Scientist: The target is a gamma-glutamylcyclotransferase AIG2-like domain-containing protein from Cytophagales, possibly just one domain of it: MLKNARVVKEGIWLNGFSLYSAGWYPLAVRDAAAKIIGDVVMVPDAIWPQLDAYEGEDYKRVYLEQEGVWIYLFRHDPTAFPKIAAGDWLTWWAQQ

The starting binder is this nanobody: EVQLVESGGGLVQAGGSLRLSCVASGIKHLSFLMAWYRQPPGNERDWVATIYKRLPLYADSVKGRFTVSRDNAKNTLYLQMNSLEPEDTATYYCWDGVRRIWGQGTLVTVSS

Predicted starting complex, target first:
């Protein structure tokens, strides 16, 4: 397949979510008062079953109709994890 | 500055094996989204394999022959290439999907 997962939009803000650190990757949860920033990546349709199986019962894949994108949201209480107050993984990660 | 440096390329006979390494410098940790691409001579860059967190994903042309892996402690991404065929001849590139950076590439030539 010549066309694979790639960044199609950079630096998009999503309202209504907050971000926490699971160490070397982020977790997102709903939070009406917060926002997060990330990139939109095109994922080949054939890959979705593997991603969903990998993310397992701990995450829910949700379609955001207004933005036209899918997001994995953590299903459990995130408060045991460090909160990323600015909602920006890359900036937070660079400081660690 | 952040750099990805590939190594391990070379000339190998068909049926042989090579292990490519991609070492990340100027950063503390490999990104959770890393990939290998290859560019055959005179052709466009093709996806080979991705590792998302610990989940490896492969292009159909390399499934069962190639294995992508990561060693976060060494900031190194690996590609084990077995049962190499002449059509695997290409420059192989490491890609950091979070930082959006590429390595310089390492040439793999598979002779029949």
């Amino acid at each position: 397949m010549l066309k694979n997962a790639r960044v199609v939009k950079e630096g998009i803000w999503l309202n209504g979510f907050s971000l926490y650190s699971a160490g070397w990757y982020p977790l997102a949860v709903r939070d009406a008062a917060a926002k997060i920033i990330g990139d939109v990546v095109m994922v080949p349709d054939a890959i979705w079953p593997q991603l969903d199986a990998y993310e397992g019962e701990d995450y829910k894949r949700v379609y955001l109709e207004q933005e036209g994108v899918w997001i994995y949201l953590f299903r459990h209480d995130p408060t045991a994890f460090p909160k990323i107050a600015a909602g920006d993984w890359l900036t937070w990660w660079a400081q660690q | 500055e952040v750099q990805l440096v590939e190594s391990g390329g070379g000339l190998v006979q068909a049926g042989g094996s090579l292990r490519l390494s991609c070492v990340a410098s100027g950063i503390k940790h490999l990104s959770f989204l890393m990939a290998w691409y290859r560019q055959p001579p005179g052709n466009e860059r093709d996806w080979v394999a991705t590792i998302y967190k610990r989940l490896p994903l492969y292009a159909d042309s390399v499934k069962g022959r190639f294995t992508v892996s990561r060693d976060n402690a060494k900031n190194t991404l690996y590609l084990q290439m077995n049962s190499l065929e002449p059509e695997d001849t290409a420059t192989y590139y490491c890609w950091d999907g979070v930082r959006r950076i590429w390595g310089q590439g390492t040439l793999v030539t598979v002779s029949s």

How does it sit?

Colleague: All structures and binding effects here come from prediction, not laboratory tests. Numbering is sequential along each chain, not by an antibody scheme. The binder's CDR2 lies against the target's Trp24, Tyr25 and the helical stretch from Ile47 to Glu55. CDR1 reaches the target's Trp24 to Pro26 loop and its C-terminal end, while CDR3 meets an acidic patch. This design is our first reference.

Scientist: Take H29W+L57M+R99V. The binder's His29 rests on target Trp93, Leu57 on target Ile47 and Gln50, and Arg99 grazes target Leu90 and Trp93. How does the interaction change?

Colleague: It is predicted to be essentially unaltered, so the reference stays. Trp29 spreads onto the target's Gly23, Trp24, Trp92 and Gln96, and Val99 settles against its Leu90 and Trp93. But Met57 makes little contact, and the binder's Lys28 and Tyr37 lose hydrogen bonds. Gains and losses may cancel.

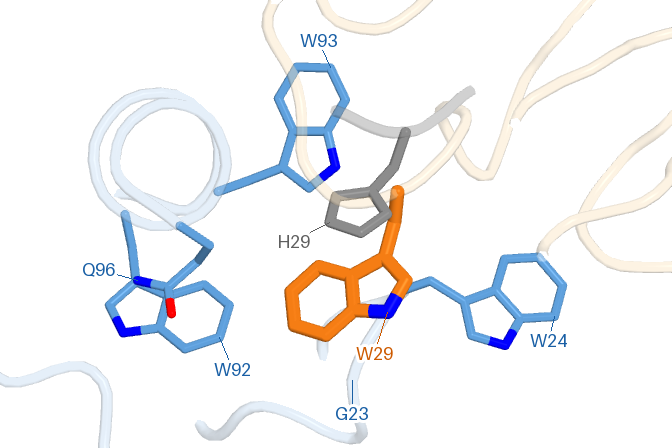
H29W beside target Gly23, Trp24, Trp92, Trp93 and Gln96, with the old side chain gray, the new one orange and target residues blue. In every panel, a dashed line is a polar contact in that particular model; the description keeps to bonds found in a majority of the models.

Scientist: What does L55M+R99V do to affinity? The binder's Leu55 lies against target Leu51 and Tyr54, and Arg99 is again the starting residue.

Colleague: Probably nothing much, by prediction. Met55 keeps those contacts and adds target Gln50, which the binder's Leu57 releases, while Val99 only brushes target Leu90. One greasy side chain seems to stand in for another at 55.

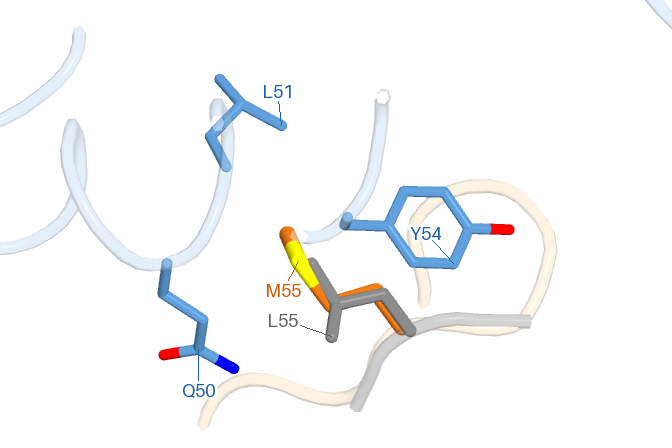
L55M with target Gln50, Leu51 and Tyr54.

Scientist: Is R100G harmful or helpful? The binder's Arg100 forms salt bridges with target Glu10 and Asp39.

Colleague: Harmful in the model, which no longer places the binder reliably. Glycine has neither charge nor reach, so losing the pairing with those carboxylates is the likely cause.

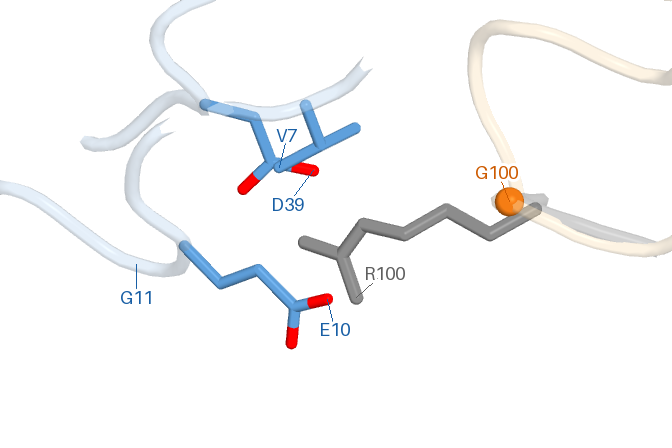
R100G with target Val7, Glu10, Gly11 and Asp39.

Scientist: How does K28L+Y52V alter the interaction? The binder's Lys28 hydrogen-bonds to the backbone of target Gln96. Its Tyr52 lies against target Leu51, Tyr54 and Glu55, hydrogen-bonding to the glutamate.

Colleague: The predicted interaction is diminished, and the pose becomes uncertain. Valine lacks tyrosine's ring and hydroxyl, and leucine lacks lysine's amine, so either could be responsible.

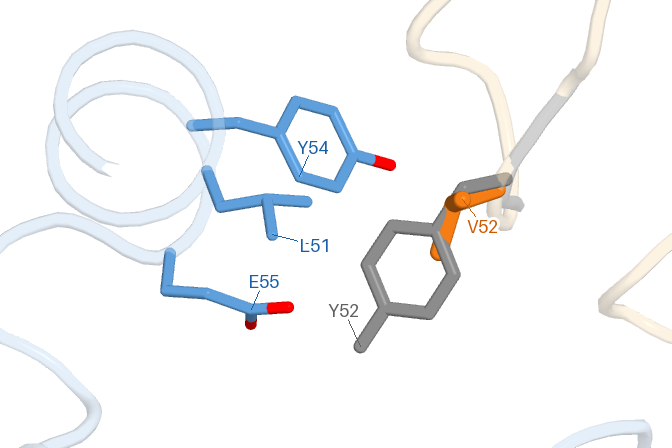
Y52V with target Leu51, Tyr54 and Glu55.

Scientist: And affinity with K53T+R54Y+G97Y? The binder's Lys53 touches target Trp24, Tyr25 and Tyr54 and pairs with Glu55. Its Arg54 leans on target Trp24, with a backbone hydrogen bond to target Tyr54. Its Gly97 has no consistent partner.

Colleague: Predicted affinity drops sharply, with no dependable pose. Threonine cannot make the salt bridge and the new rings may crowd their surroundings, but these effects can't be separated.

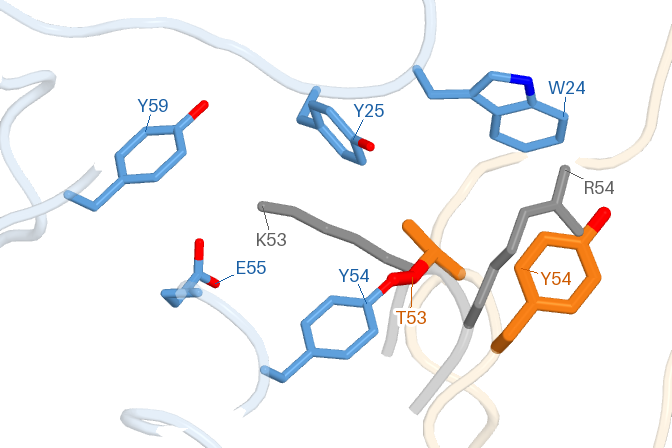
K53T+R54Y with target Trp24, Tyr25, Tyr54, Glu55 and Tyr59.

Scientist: Does Y52I alone help or harm? It replaces that same binder tyrosine beside target Leu51, Tyr54 and Glu55.

Colleague: It is predicted to harm, leaving the placement unresolved. Here the position is isolated. Together with the valine variant, it suggests that a branched hydrophobe cannot replace the ring and its hydrogen bond to target Glu55.

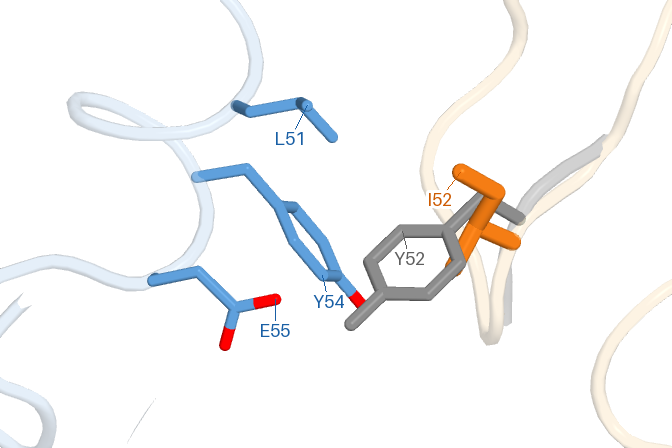
Y52I with target Leu51, Tyr54 and Glu55.

Scientist: What happens to the interaction with F32A+L57F? The binder's Phe32 sits against target Trp24, Tyr25 and Pro26, and Leu57 against target Ile47 and Gln50.

Colleague: It is greatly diminished in the prediction, and no trustworthy pose emerges. Alanine probably leaves a gap against the target's rings, while phenylalanine at 57 may be too bulky.

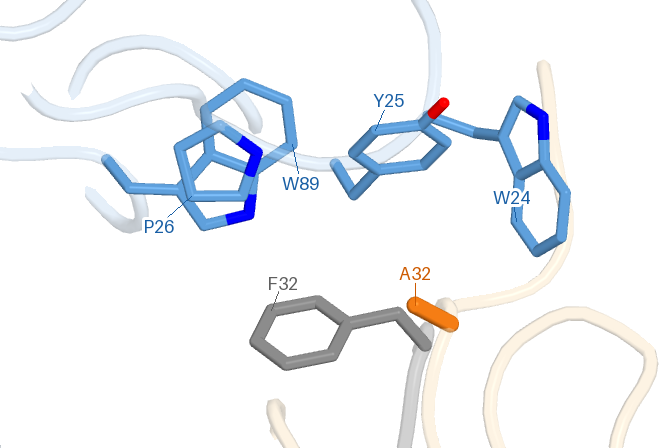
F32A with target Trp24, Tyr25, Pro26 and Trp89.

Scientist: How does F32I+L57T, replacing the same residues, change affinity?

Colleague: It is expected to lower it greatly, again without a clear pose. Isoleucine is hydrophobic but offers no flat face, which could matter among aromatic residues. The smaller, more polar Thr57 may share the blame.

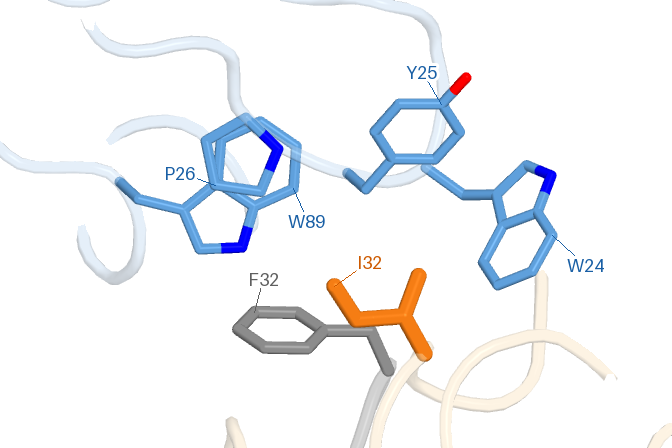
F32I with target Trp24, Tyr25, Pro26 and Trp89.

Scientist: Is K28T+H29G harmful or helpful? The binder's Lys28 holds target Gln96, and His29 rests on target Trp93.

Colleague: Helpful, by prediction, and this becomes the reference. Gly29 hardly meets target Trp93, but the binder's Thr28, Ser31 and Arg99 now lie against it. A trimmer, more flexible CDR1 may let that tryptophan come closer, though neither mutation can be credited alone.

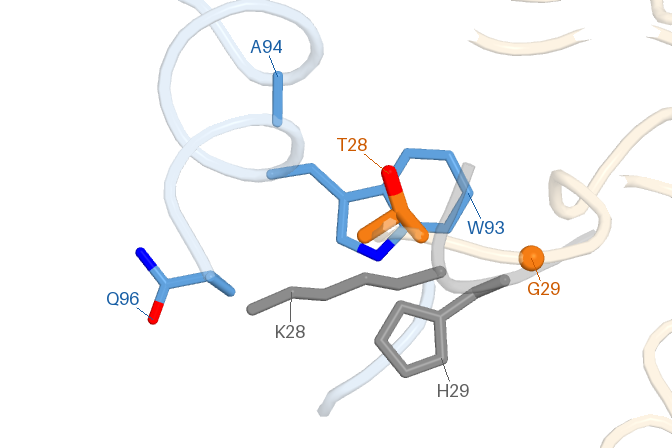
K28T+H29G with target Trp93, Ala94 and Gln96.

Scientist: From there, how does K53F+R54I alter the interaction? The binder's Lys53 touches target Tyr25 and Tyr54 and pairs with Glu55. Its Arg54 still meets target Trp24 and Tyr54.

Colleague: The modelled interaction is much diminished, and the pose is unreliable. Long basic side chains can lie along aromatic rings while keeping a charged tip. These replacements lose that combination, probably leaving target Glu55 without its charge partner.

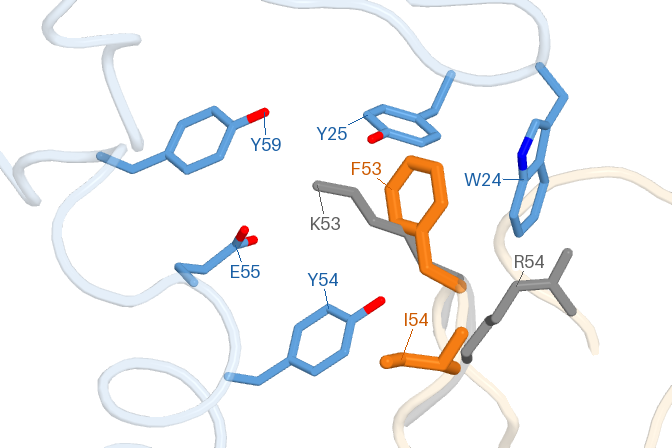
K53F+R54I, laid onto the earlier design's pose, with target Trp24, Tyr25, Tyr54, Glu55 and Tyr59.

Scientist: What about affinity with T28K+G29R+R54G? The binder's Thr28 rests on target Trp93, Gly29 skims it, and Arg54 lies along target Trp24.

Colleague: It is predicted to fall steeply, with no convincing placement. Glycine at 54 could still make a backbone hydrogen bond, but cannot cover the tryptophan. Arg29 might also crowd CDR1, so the cause is unsettled.

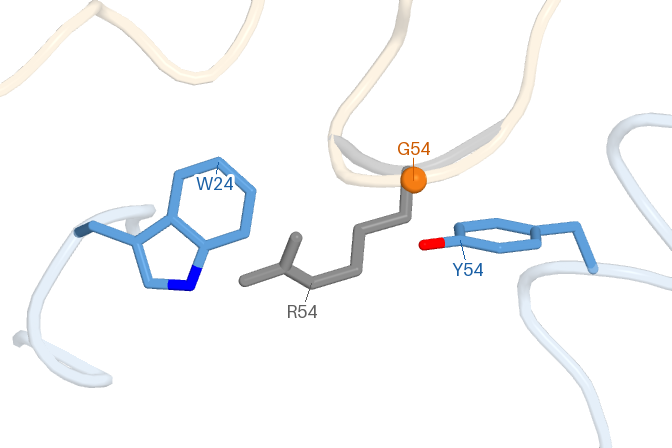
R54G with target Trp24 and Tyr54.

Scientist: Does R99Y harm or help? In this reference the binder's Arg99 lies against target Trp93.

Colleague: It helps in the model and is carried forward. Tyr99 covers the target's Leu90, Trp93 and Ala94. The binder's Thr28 and Ser31 trade packing for hydrogen bonds, to the target's Gln96 backbone and Trp93 respectively. A broad ring probably suits this nonpolar helix face better than a charged group, or than the small valine seen earlier.

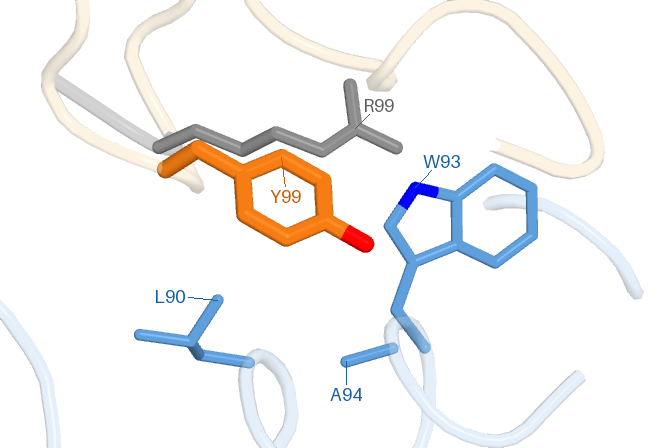
R99Y with target Leu90, Trp93 and Ala94.

Scientist: How does S31A affect the interaction? The binder's Ser31 now hydrogen-bonds to target Trp93.

Colleague: It is predicted to leave it about the same, so serine stays. Ala31 only grazes the tryptophan, and the binder's Thr28 gives up its hydrogen bond to rest on that ring. These bonds apparently contribute little, or the packing compensates.

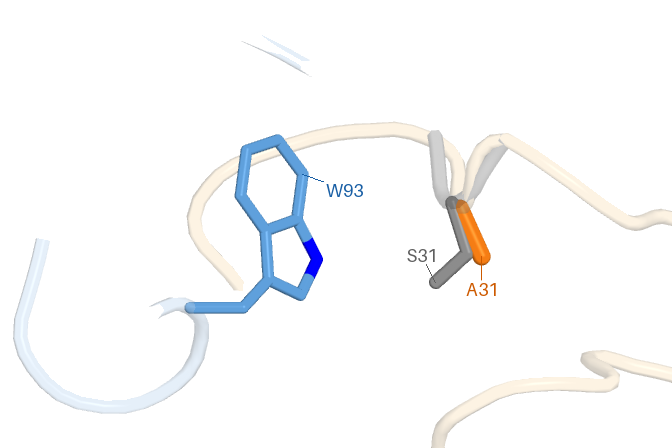
S31A with target Trp93.

Scientist: How does T28N+P56R+R100T change affinity? The binder's Thr28 bonds to target Gln96, Pro56 brushes target Gln50, and Arg100 pairs with target Glu10 and Asp39.

Colleague: Computed affinity is far lower, and the pose is in doubt. Losing the salt bridges fits the R100G result, while removing the proline may also loosen CDR2.

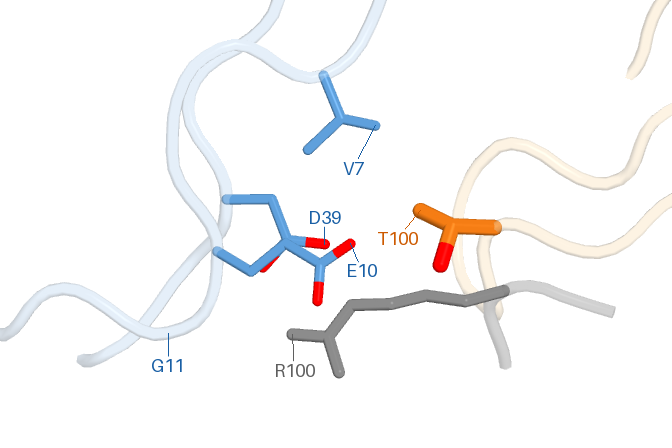
R100T with target Val7, Glu10, Gly11 and Asp39.

Scientist: Is T28P+F32P+L57I helpful or harmful? The binder's Thr28 holds target Gln96, Phe32 touches target Trp24, Tyr25, Pro26 and Trp89, and Leu57 meets target Ile47 and Gln50.

Colleague: Harmful, as modelled, and the binder shifts. Pro28 rests on target Trp93 and Gln96, Ile57 keeps only target Ile47, and Pro32 loses target Pro26 and Trp89. Some hydrogen bonds form and others break. The missing aromatic ring is a plausible cause, as is a CDR1 constrained by prolines.

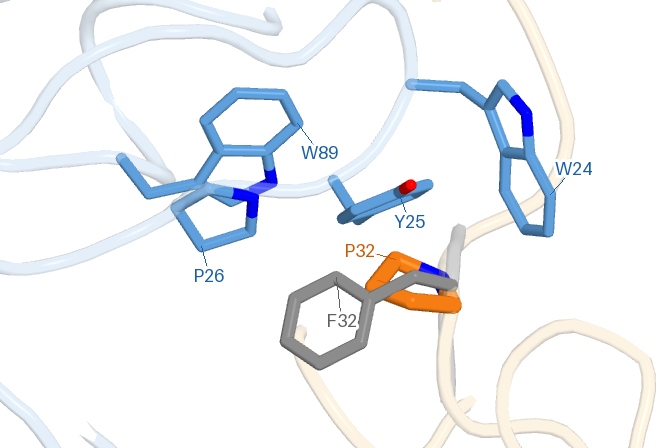
F32P with target Trp24, Tyr25, Pro26 and Trp89.

Scientist: How does L57I by itself alter the interaction, given the leucine's contacts with target Ile47 and Gln50?

Colleague: The predicted interaction is roughly unaltered, and the reference stands. Ile57 keeps target Ile47 while the binder's Leu55 picks up target Gln50. That points to the prolines as the previous variant's problem.

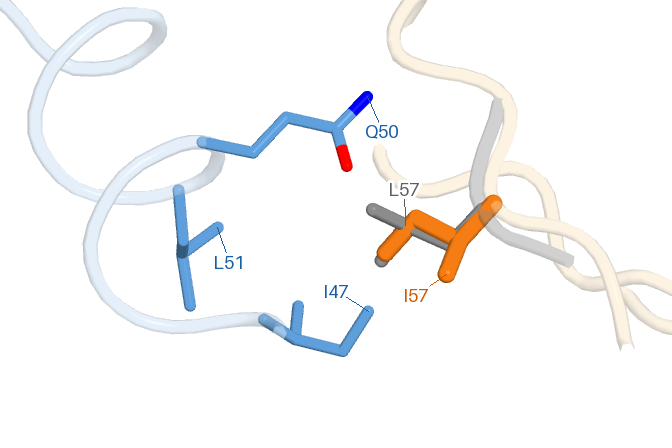
L57I with target Ile47, Gln50 and Leu51.

Scientist: What does T28K+L33F+Y99F do to affinity? The binder's Thr28 bonds to target Gln96, Leu33 has no regular contact, and Tyr99 covers target Leu90, Trp93 and Ala94.

Colleague: It probably raises it, by prediction, making this the reference. Lys28 lies against target Trp93 and Gln96, Phe33 reaches target Val41, and Phe99 keeps the tyrosine's packing without a hydroxyl. Added nonpolar contact may explain the gain, but no mutation is isolated.

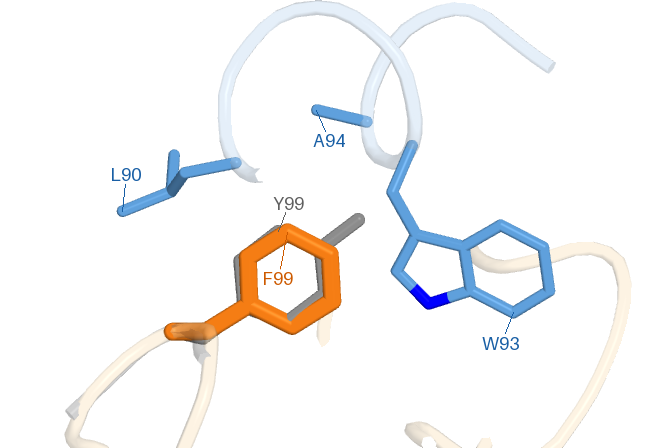
Y99F with target Leu90, Trp93 and Ala94.

Scientist: Which design is best overall?

Colleague: That last one, which is predicted to bind far better than the start, with a confidently modelled interface: EVQLVESGGGLVQAGGSLRLSCVASGIKGLSFFMAWYRQPPGNERDWVATIYKRLPLYADSVKGRFTVSRDNAKNTLYLQMNSLEPEDTATYYCWDGVFRIWGQGTLVTVSS

It carries H29G+L33F+R99F, with position 28 back to lysine.

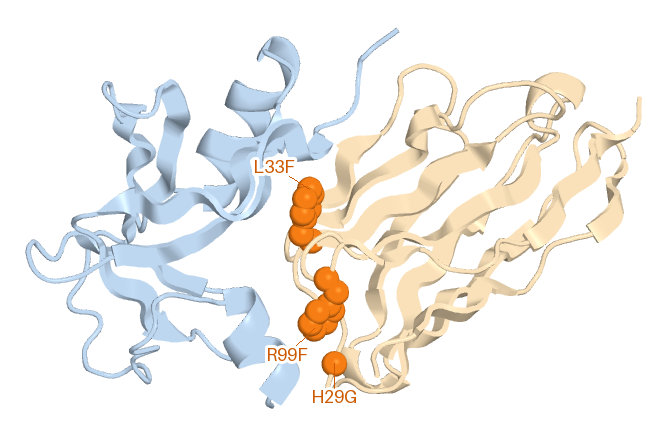
The whole final complex, with the target pale blue, the binder pale orange and side chains that differ from the start as orange spheres.

Scientist: So what does this target want from a binder?

Colleague: The predictions favor aromatic packing supported by charge pairs. The clearest single-mutation evidence is for the binder's Tyr52 beside target Glu55, Arg100 against target Glu10 and Asp39, and an aromatic ring at 99 over target Leu90, Trp93 and Ala94.

From combined mutations, they also favor keeping the binder's Phe32 against target Trp24 to Pro26, Lys53 paired with target Glu55, and Arg54 along target Trp24. Glycine at 29 and phenylalanine at 33 accompany gains. There is some latitude in the binder at 28 (lysine or threonine), 31 (serine or alanine), 55 (leucine or methionine) and 57 (leucine or isoleucine).

They argue against removing the binder's positive charges at 53, 54 or 100, swapping its rings at 32 or 52 for aliphatic side chains, or adding prolines to CDR1.